# Shaping a nanobody against endonuclease MutS2

A phenylalanine on a helix, with an arginine one turn away, is the landmark of this site on endonuclease MutS2 from Hyphomicrobiales. Beside it lie β-strands carrying both polar and hydrophobic side chains. All structures and binding outcomes here are computed, and none has been measured.

Target sequence: MRTALRRGSRSVDASIDLHGMRQAEAHAALIGFLHRSRAAGHAVVLVVTGKGGGGGDPYAERGVLRRSVPHWLQLPELRPLVVGFEEAAHHHGGGGALYIRLRRR

Starting nanobody: QVQLQESGGGLVQAGGSLRLSCTTSGRTFSSYLLSWFRQAPGEEREFVGAINSSVDITYYADSVKGRFTISRDNAKNTFYLQMNSLKTEDTAVYYCAAAKNVYNIKAAEEWAYWGQGTQVTVSS

A model of the two together, with the target as the first chain:
Amino acid sequence: MRTALRRGSRSVDASIDLHGMRQAEAHAALIGFLHRSRAAGHAVVLVVTGKGGGGGDPYAERGVLRRSVPHWLQLPELRPLVVGFEEAAHHHGGGGALYIRLRRR
Amino acid sequence: QVQLQESGGGLVQAGGSLRLSCTTSGRTFSSYLLSWFRQAPGEEREFVGAINSSVDITYYADSVKGRFTISRDNAKNTFYLQMNSLKTEDTAVYYCAAAKNVYNIKAAEEWAYWGQGTQVTVSS
Repeated sequence: MRTALRRGSRSVDASIDLHGMRQAEAHAALIGFLHRSRAAGHAVVLVVTGKGGGGGDPYAERGVLRRSVPHWLQLPELRPLVVGFEEAAHHHGGGGALYIRLRRR
Repeated sequence: QVQLQESGGGLVQAGGSLRLSCTTSGRTFSSYLLSWFRQAPGEEREFVGAINSSVDITYYADSVKGRFTISRDNAKNTFYLQMNSLKTEDTAVYYCAAAKNVYNIKAAEEWAYWGQGTQVTVSS
């Protein structure tokens, strides 16, 4: 289930910003963040990936983290932690962040 | 190092409105998660709301949702707390805070940088 929360009832327990990280670093950070969040009993967390490709950063390939994080969430290491996820709405169109609903411990 | 300074506190009657400002310096405003906390006498600091400046996403405590709005002006390195329909229980010292990552958004100890606070008093 990718969308489980109405906009008006949304709450976020923790947030991590991965934008600007290299892919291997972001992957490791995401794993640690989700395990820590589940251990803390969090229900919904925010992961900022960035919109991709903006600003001329030579390591910020267009949308690499934005595409990779959803893929990583569906792999066997992380899938057991995740009930669902959805792109966060914002004023600029397209998502630069994901809301992730965590499976309770 | 990030420095934060609140302004805009004061006395207001119940049902009224007030806007607080928090000016940041030392680092770019757009790379931090920014929040408001408040502390009534004899209480612990209570999370009010936050904005993720990178993606313009806001979060609010249930007690203020629908009455308070957070916004930002990156050009001025300032973010705001617009407080409407104020109640006497909103009386507190209001603090702005900042962190790069927050592993428990409501936990004051997770926030790395703090302002000095501004008093808001809501009279009946």

Residues are numbered sequentially along each chain, without an antibody scheme. In the starting model, the binder's CDR3 pairs its backbone with target Asp13 and Ser15 and lays Tyr103 against target Phe33 and Arg36. In CDR2, Val55, Ile57 and Tyr59 cover target Val12, Leu46, Val48 and Gly96. Each variant is made from and compared with the baseline, the best design so far.

## 1. V55S

The V55S form is predicted to perform far worse than the baseline. Binder Val55 rests on target Val48 and Gly96, whereas the serine variant has no reliable placement. A small hydroxyl side chain probably cannot replace that nonpolar contact.

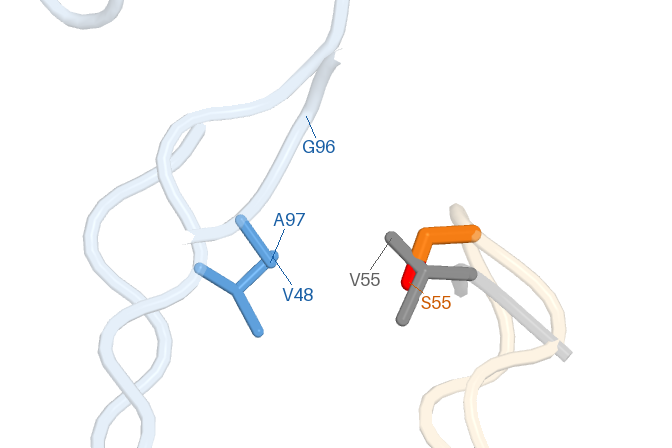
V55S near target Val48, Gly96 and Ala97, with the old side chain gray, the new one orange and target residues blue. Throughout, dashed lines are the polar contacts of just the one model drawn; the text follows the consensus of the predictions, so the two can differ.

## 2. V55F and Y103V

The computed outcome for V55F with Y103V is a large loss. The pair alters both the CDR2 contact with target Val48 and the CDR3 contact with target Phe33 and Arg36, and no convincing complex results. Phenylalanine may crowd the first patch, or valine fall short of the second.

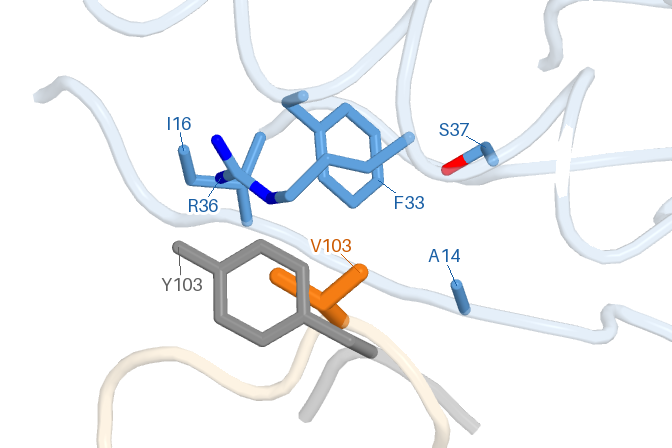
Y103V near target Ile16, Phe33 and Arg36.

## 3. V102Q and Y103E

With V102Q and Y103E applied, predicted binding is about maintained, and neither is kept. Binder Gln102 preserves the backbone hydrogen bond to target Ser15, which needs no particular side chain. Binder Glu103 still contacts target Phe33 and His42 and forms a salt bridge with Arg36, while binder Glu110 loses its own. Trading one acidic partner for another may explain the even result.

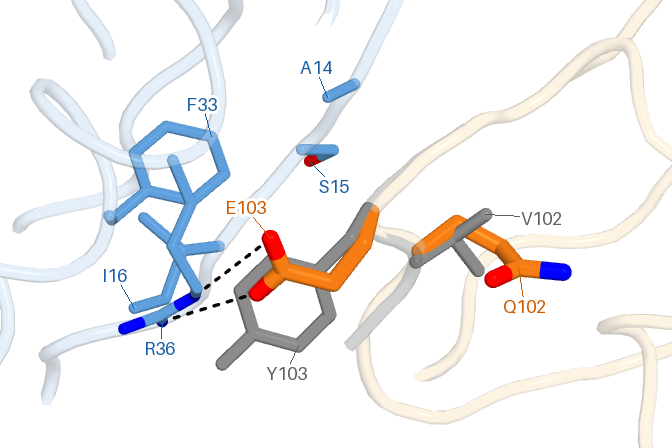
Y103E and V102Q near target Ser15, Phe33 and Arg36.

## 4. N52S and Y103D

The binder is changed by N52S and Y103D, and severe impairment is predicted. In the baseline, CDR2's Asn52 only grazes target Ser15, Leu46 and Val48, while binder Tyr103 leans on the helix. The variant cannot be placed with confidence, and neither mutation can be blamed alone.

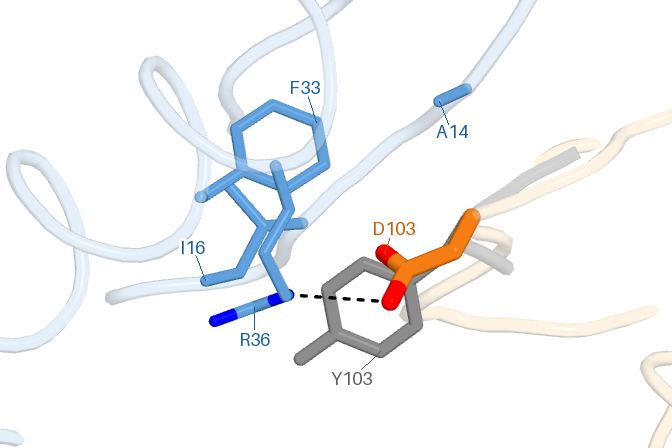
Y103D near target Ala14, Ile16, Phe33 and Arg36.

## 5. N101V

Modelling N101V suggests essentially unchanged binding, so the baseline stands. CDR3's Asn101 touches target Ile16 and hydrogen-bonds to the backbone of Asp17. Valine gives up that bond but reaches target Phe33 as well as Ile16. Packing also grows elsewhere as binder Glu110 loses its salt bridge, so nonpolar gains plausibly offset polar losses.

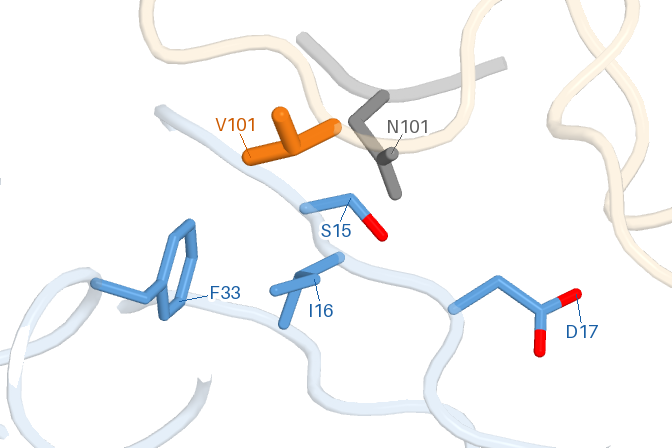
N101V near target Ile16, Asp17 and Phe33.

## 6. I105W

When you put I105W into the binder, predicted affinity falls sharply. CDR3's Ile105 lies against target Asp13, and their backbones share a hydrogen bond. With tryptophan no dependable complex emerges, perhaps because the bulky ring holds the backbones apart.

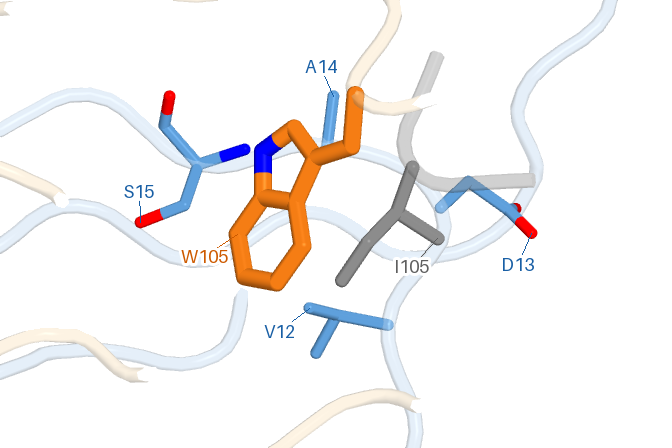
I105W near target Val12, Asp13, Ala14 and Ser15.

## 7. N101W

The N101W form is expected to perform far worse than the baseline. The asparagine's contacts with target Ile16 and Asp17 give way to an uncertain binding mode. Since valine is tolerated here, size is a likelier cause than the missing hydrogen bond.

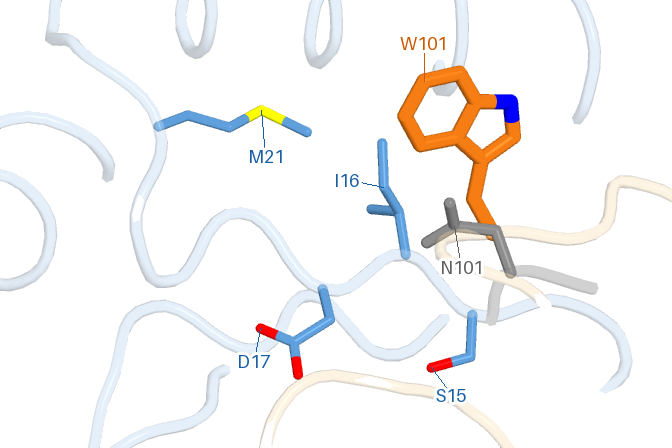
N101W near target Ile16, Asp17 and Met21.

## 8. L33T and S54N

The computed outcome for L33T with S54N is a wash, and neither carries forward. Binder residue 33, in CDR1, skims target Ser15 either way. In CDR2, Ser54 brushes target Asp17 and His19, and asparagine extends this to Val48, Gly50 and Lys51. These contacts all stay faint, consistent with little change.

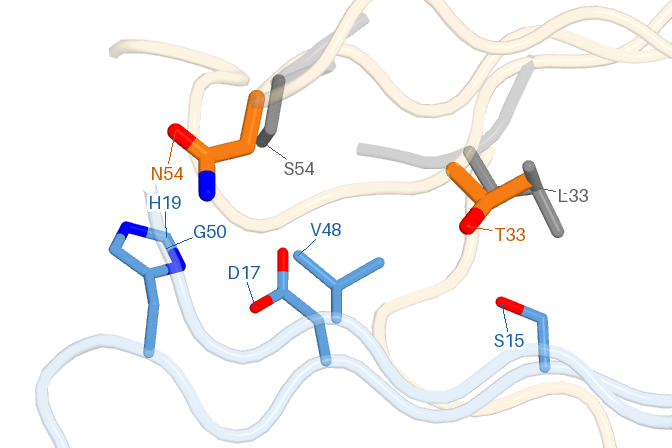
S54N and L33T near target Ser15, Asp17, His19 and Val48.

## 9. N52Y

With N52Y applied, modelled binding is greatly reduced. Binder Asn52 sits loosely by target Ser15, Leu46 and Val48, while the tyrosine variant finds no clear position. The space may not accommodate a rigid ring.

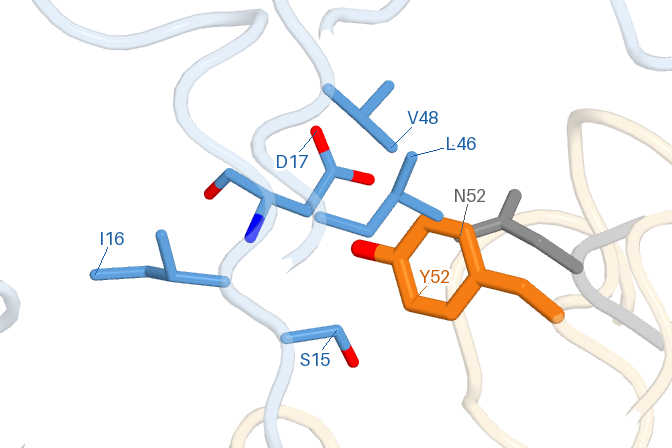
N52Y near target Ser15, Asp17, Leu46 and Val48.

## 10. K100F

The binder takes K100F, and a steep drop in predicted binding follows. CDR3's Lys100 has only marginal contact with target Asp17 and His19, so contacts do not explain why the complex becomes uncertain. Losing a positive charge near the aspartate or disturbing the loop could contribute.

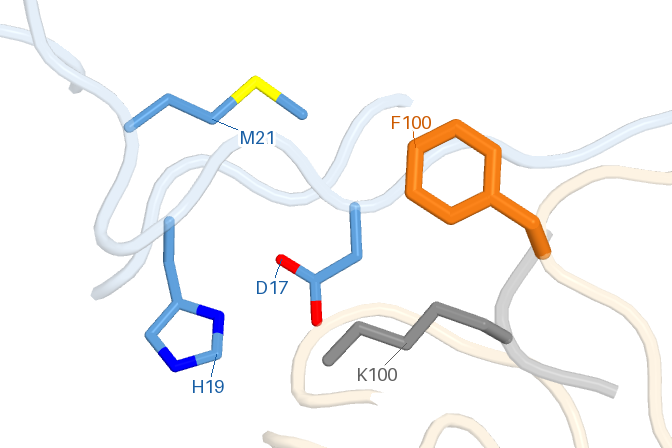
K100F near target Asp17, His19 and Met21.

## 11. Y103L

Modelling Y103L suggests much poorer binding. Tyrosine's packing against target Phe33 and Arg36 has no well-defined counterpart in this variant. Because the glutamate-bearing variant holds level, the position may need an aromatic or acidic partner for the arginine, and leucine is neither.

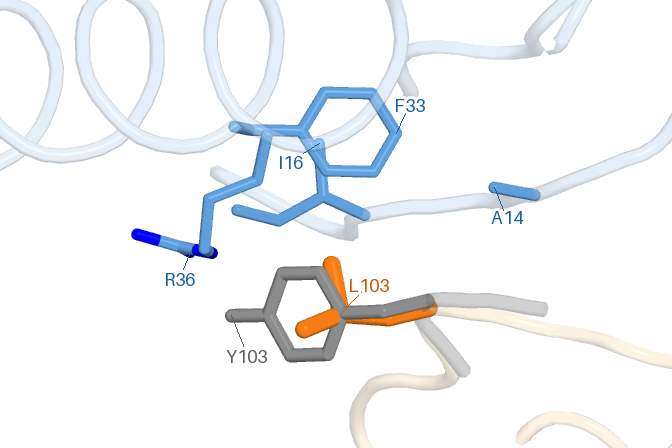
Y103L near target Ile16, Phe33 and Arg36.

## 12. I105L

When you put I105L into the binder, expected affinity falls. Leucine matches isoleucine in size, yet the arrangement against target Asp13 is no longer reliably recovered. Isoleucine's β-branching favors an extended backbone and may support the pairing, a feature both leucine and tryptophan lack.

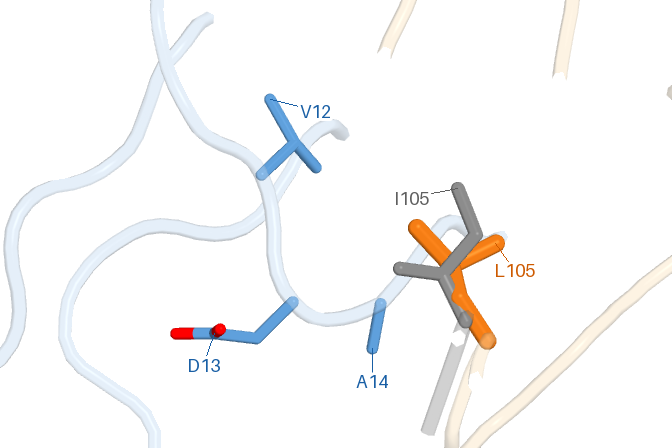
I105L near target Val12, Asp13 and Ala14.

## 13. N52V and S54L

The form carrying N52V and S54L is predicted to perform far worse than the baseline. The original residues lightly touch a patch that includes target Ser15, Asp17 and His19, and the variant has no trustworthy fit. Hydrophobic side chains may cover these polar groups without satisfying them, though the two effects are not separated.

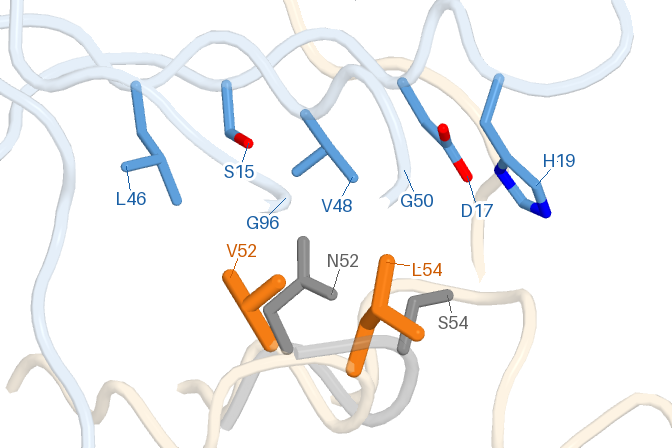
S54L and N52V near target Ser15, Asp17, His19 and Val48.

## 14. N52Q and N104Y

The computed outcome for N52Q with N104Y is a loss. In the baseline, CDR3's Asn104 rests against target His42, and binder Asn52 makes only glancing contacts. With no credible model of the new complex, the cause stays open.

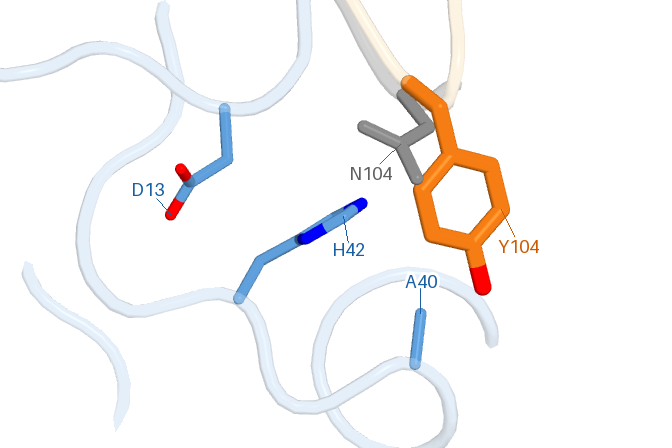
N104Y near target Asp13, Ala40 and His42.

## 15. N52R

With N52R applied, predicted binding is enhanced, and this variant becomes the baseline. Where asparagine hardly reaches the target, arginine hydrogen-bonds to its Ser15, forms a salt bridge with Asp17 and lies against Val48. A flexible hydrocarbon stem with a charged tip appears to suit this mixed surface. Elsewhere, binder Thr58 gains a hydrogen bond to the backbone of target Gly8, and binder Glu110 loses its bridge to target Arg36.

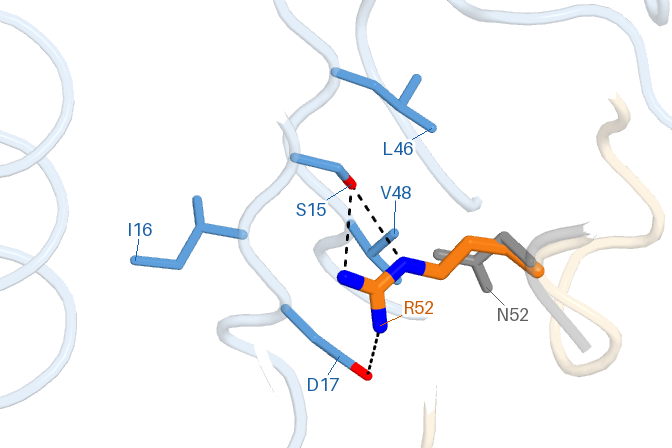
N52R near target Ser15, Asp17, Leu46 and Val48.

## 16. S54R and E110D

The binder is changed by S54R and E110D. Enhancement is predicted, and both join the baseline. Binder Ser54 only grazes target Val48, but Arg54 forms a salt bridge with target Asp17 and both packs against and hydrogen-bonds to His19. The bond from binder Thr58 to target Gly8 disappears. Binder residue 110 has no stable contact before or after, making Arg54 the likelier contributor, although it is not tested alone.

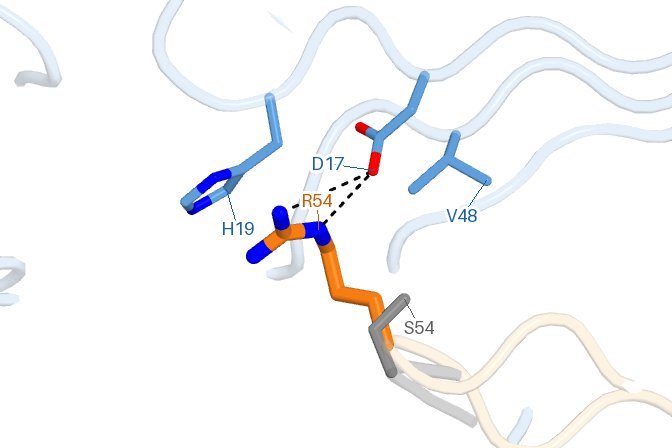
S54R near target Asp17, His19 and Val48.

## 17. L33N and D56E

Modelling L33N with D56E suggests much poorer binding, and both are dropped. Binder Leu33 scarcely meets target Ser15, and CDR2's Asp56 has no consistent target partner, yet the variant has no secure placement. Direct contacts do not account for this, though altered loop shape might.

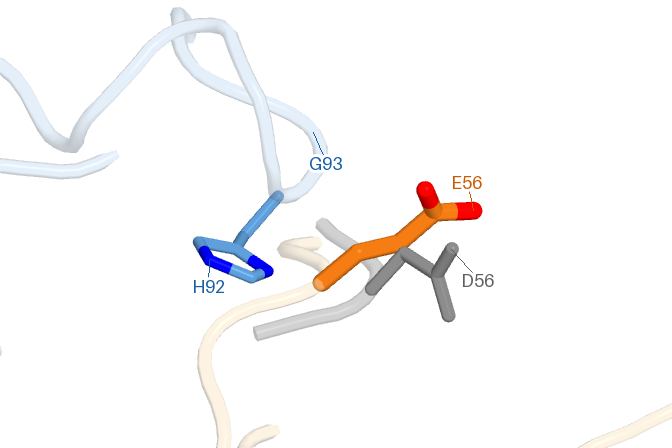
D56E near target His92 and Gly93, with the variant laid onto the earlier design's pose.

## 18. R52N

When you put R52N into the binder, computed affinity falls, so Arg52 stays. The reversion removes the hydrogen bond to target Ser15 and the salt bridge to Asp17, and loosens contact with Leu46 and Val48. Binder Arg52 thus appears to matter even with Arg54 present.

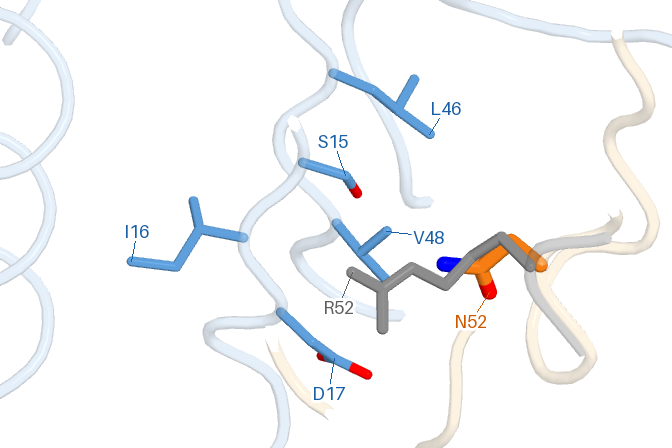
R52N near target Ser15, Asp17, Leu46 and Val48.

## 19. Y59T and Y103D

The form carrying Y59T and Y103D is predicted to perform better than the baseline, and both are kept. Binder Thr59 retains tyrosine's contact with target Val12 and adds hydrogen bonds to the backbone of Arg10 and Val12. Binder Asp103 gives up target Phe33 but keeps its contacts with Arg36 and His42, adding a salt bridge to Arg36. Binder Ile57 and Val102 also gain packing against target Tyr99 and Ala14, respectively.

Both shorter side chains add polar contacts, so neither gets sole credit. Y103D also appears in the heavy loss of variant 4, which suggests that N52S or the different background is responsible there.

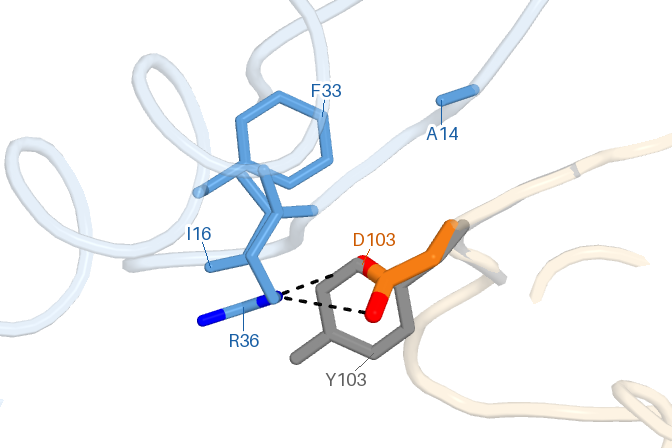
Y103D near target Ala14, Ile16, Phe33 and Arg36.

## The resulting design

Variant 19 is the best overall. It carries N52R, S54R, Y59T, Y103D and E110D, has a confidently modelled interface, and is predicted to bind far better than the start.

Final sequence: QVQLQESGGGLVQAGGSLRLSCTTSGRTFSSYLLSWFRQAPGEEREFVGAIRSRVDITTYADSVKGRFTISRDNAKNTFYLQMNSLKTEDTAVYYCAAAKNVDNIKAAEDWAYWGQGTQVTVSS

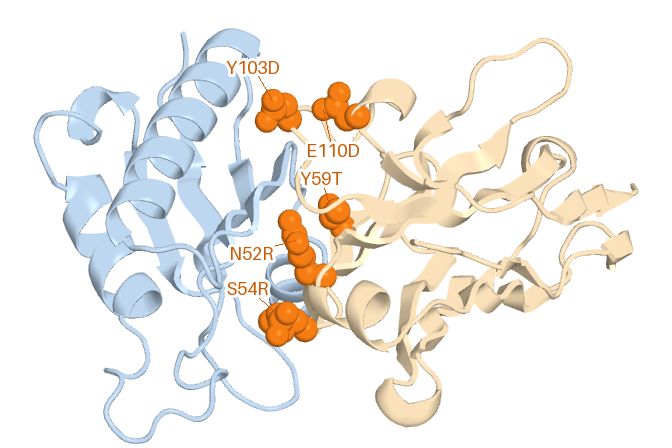
The whole final complex, with the target pale blue, the binder pale orange and side chains that differ from the start as orange spheres.

## What this target wants

In CDR2, the predictions favor long, positively charged side chains facing target Ser15, Asp17 and His19. Binder Arg52 has the clearest support, since adding it alone helps and removing it alone hurts. Binder Arg54 engages target His19, though its bridge to Asp17 is absent from the final model. Nonpolar residues complete the patch, with binder Val55 ending on target Gly96 and Ala97, and binder Ile57 on target Leu46, Ala88 and Tyr99. A small polar residue at binder position 59 can bond to the target's loop backbone.

In CDR3, the predictions favor preserving the backbone pairing of binder Val102 and Ile105 with target Ser15 and Asp13, with isoleucine preferred at 105. Binder position 101 accepts compact asparagine or valine, and Asn104 stays against target His42. At binder position 103, tyrosine or, in a suitable background, an acid partners target Arg36.

The models disfavor large rings at binder positions 52, 100, 101 and 105, serine at 55, aliphatic residues at 103, and a hydrophobic pair at 52 and 54. Lightly engaged positions also need care, since changing them can bring a large predicted loss.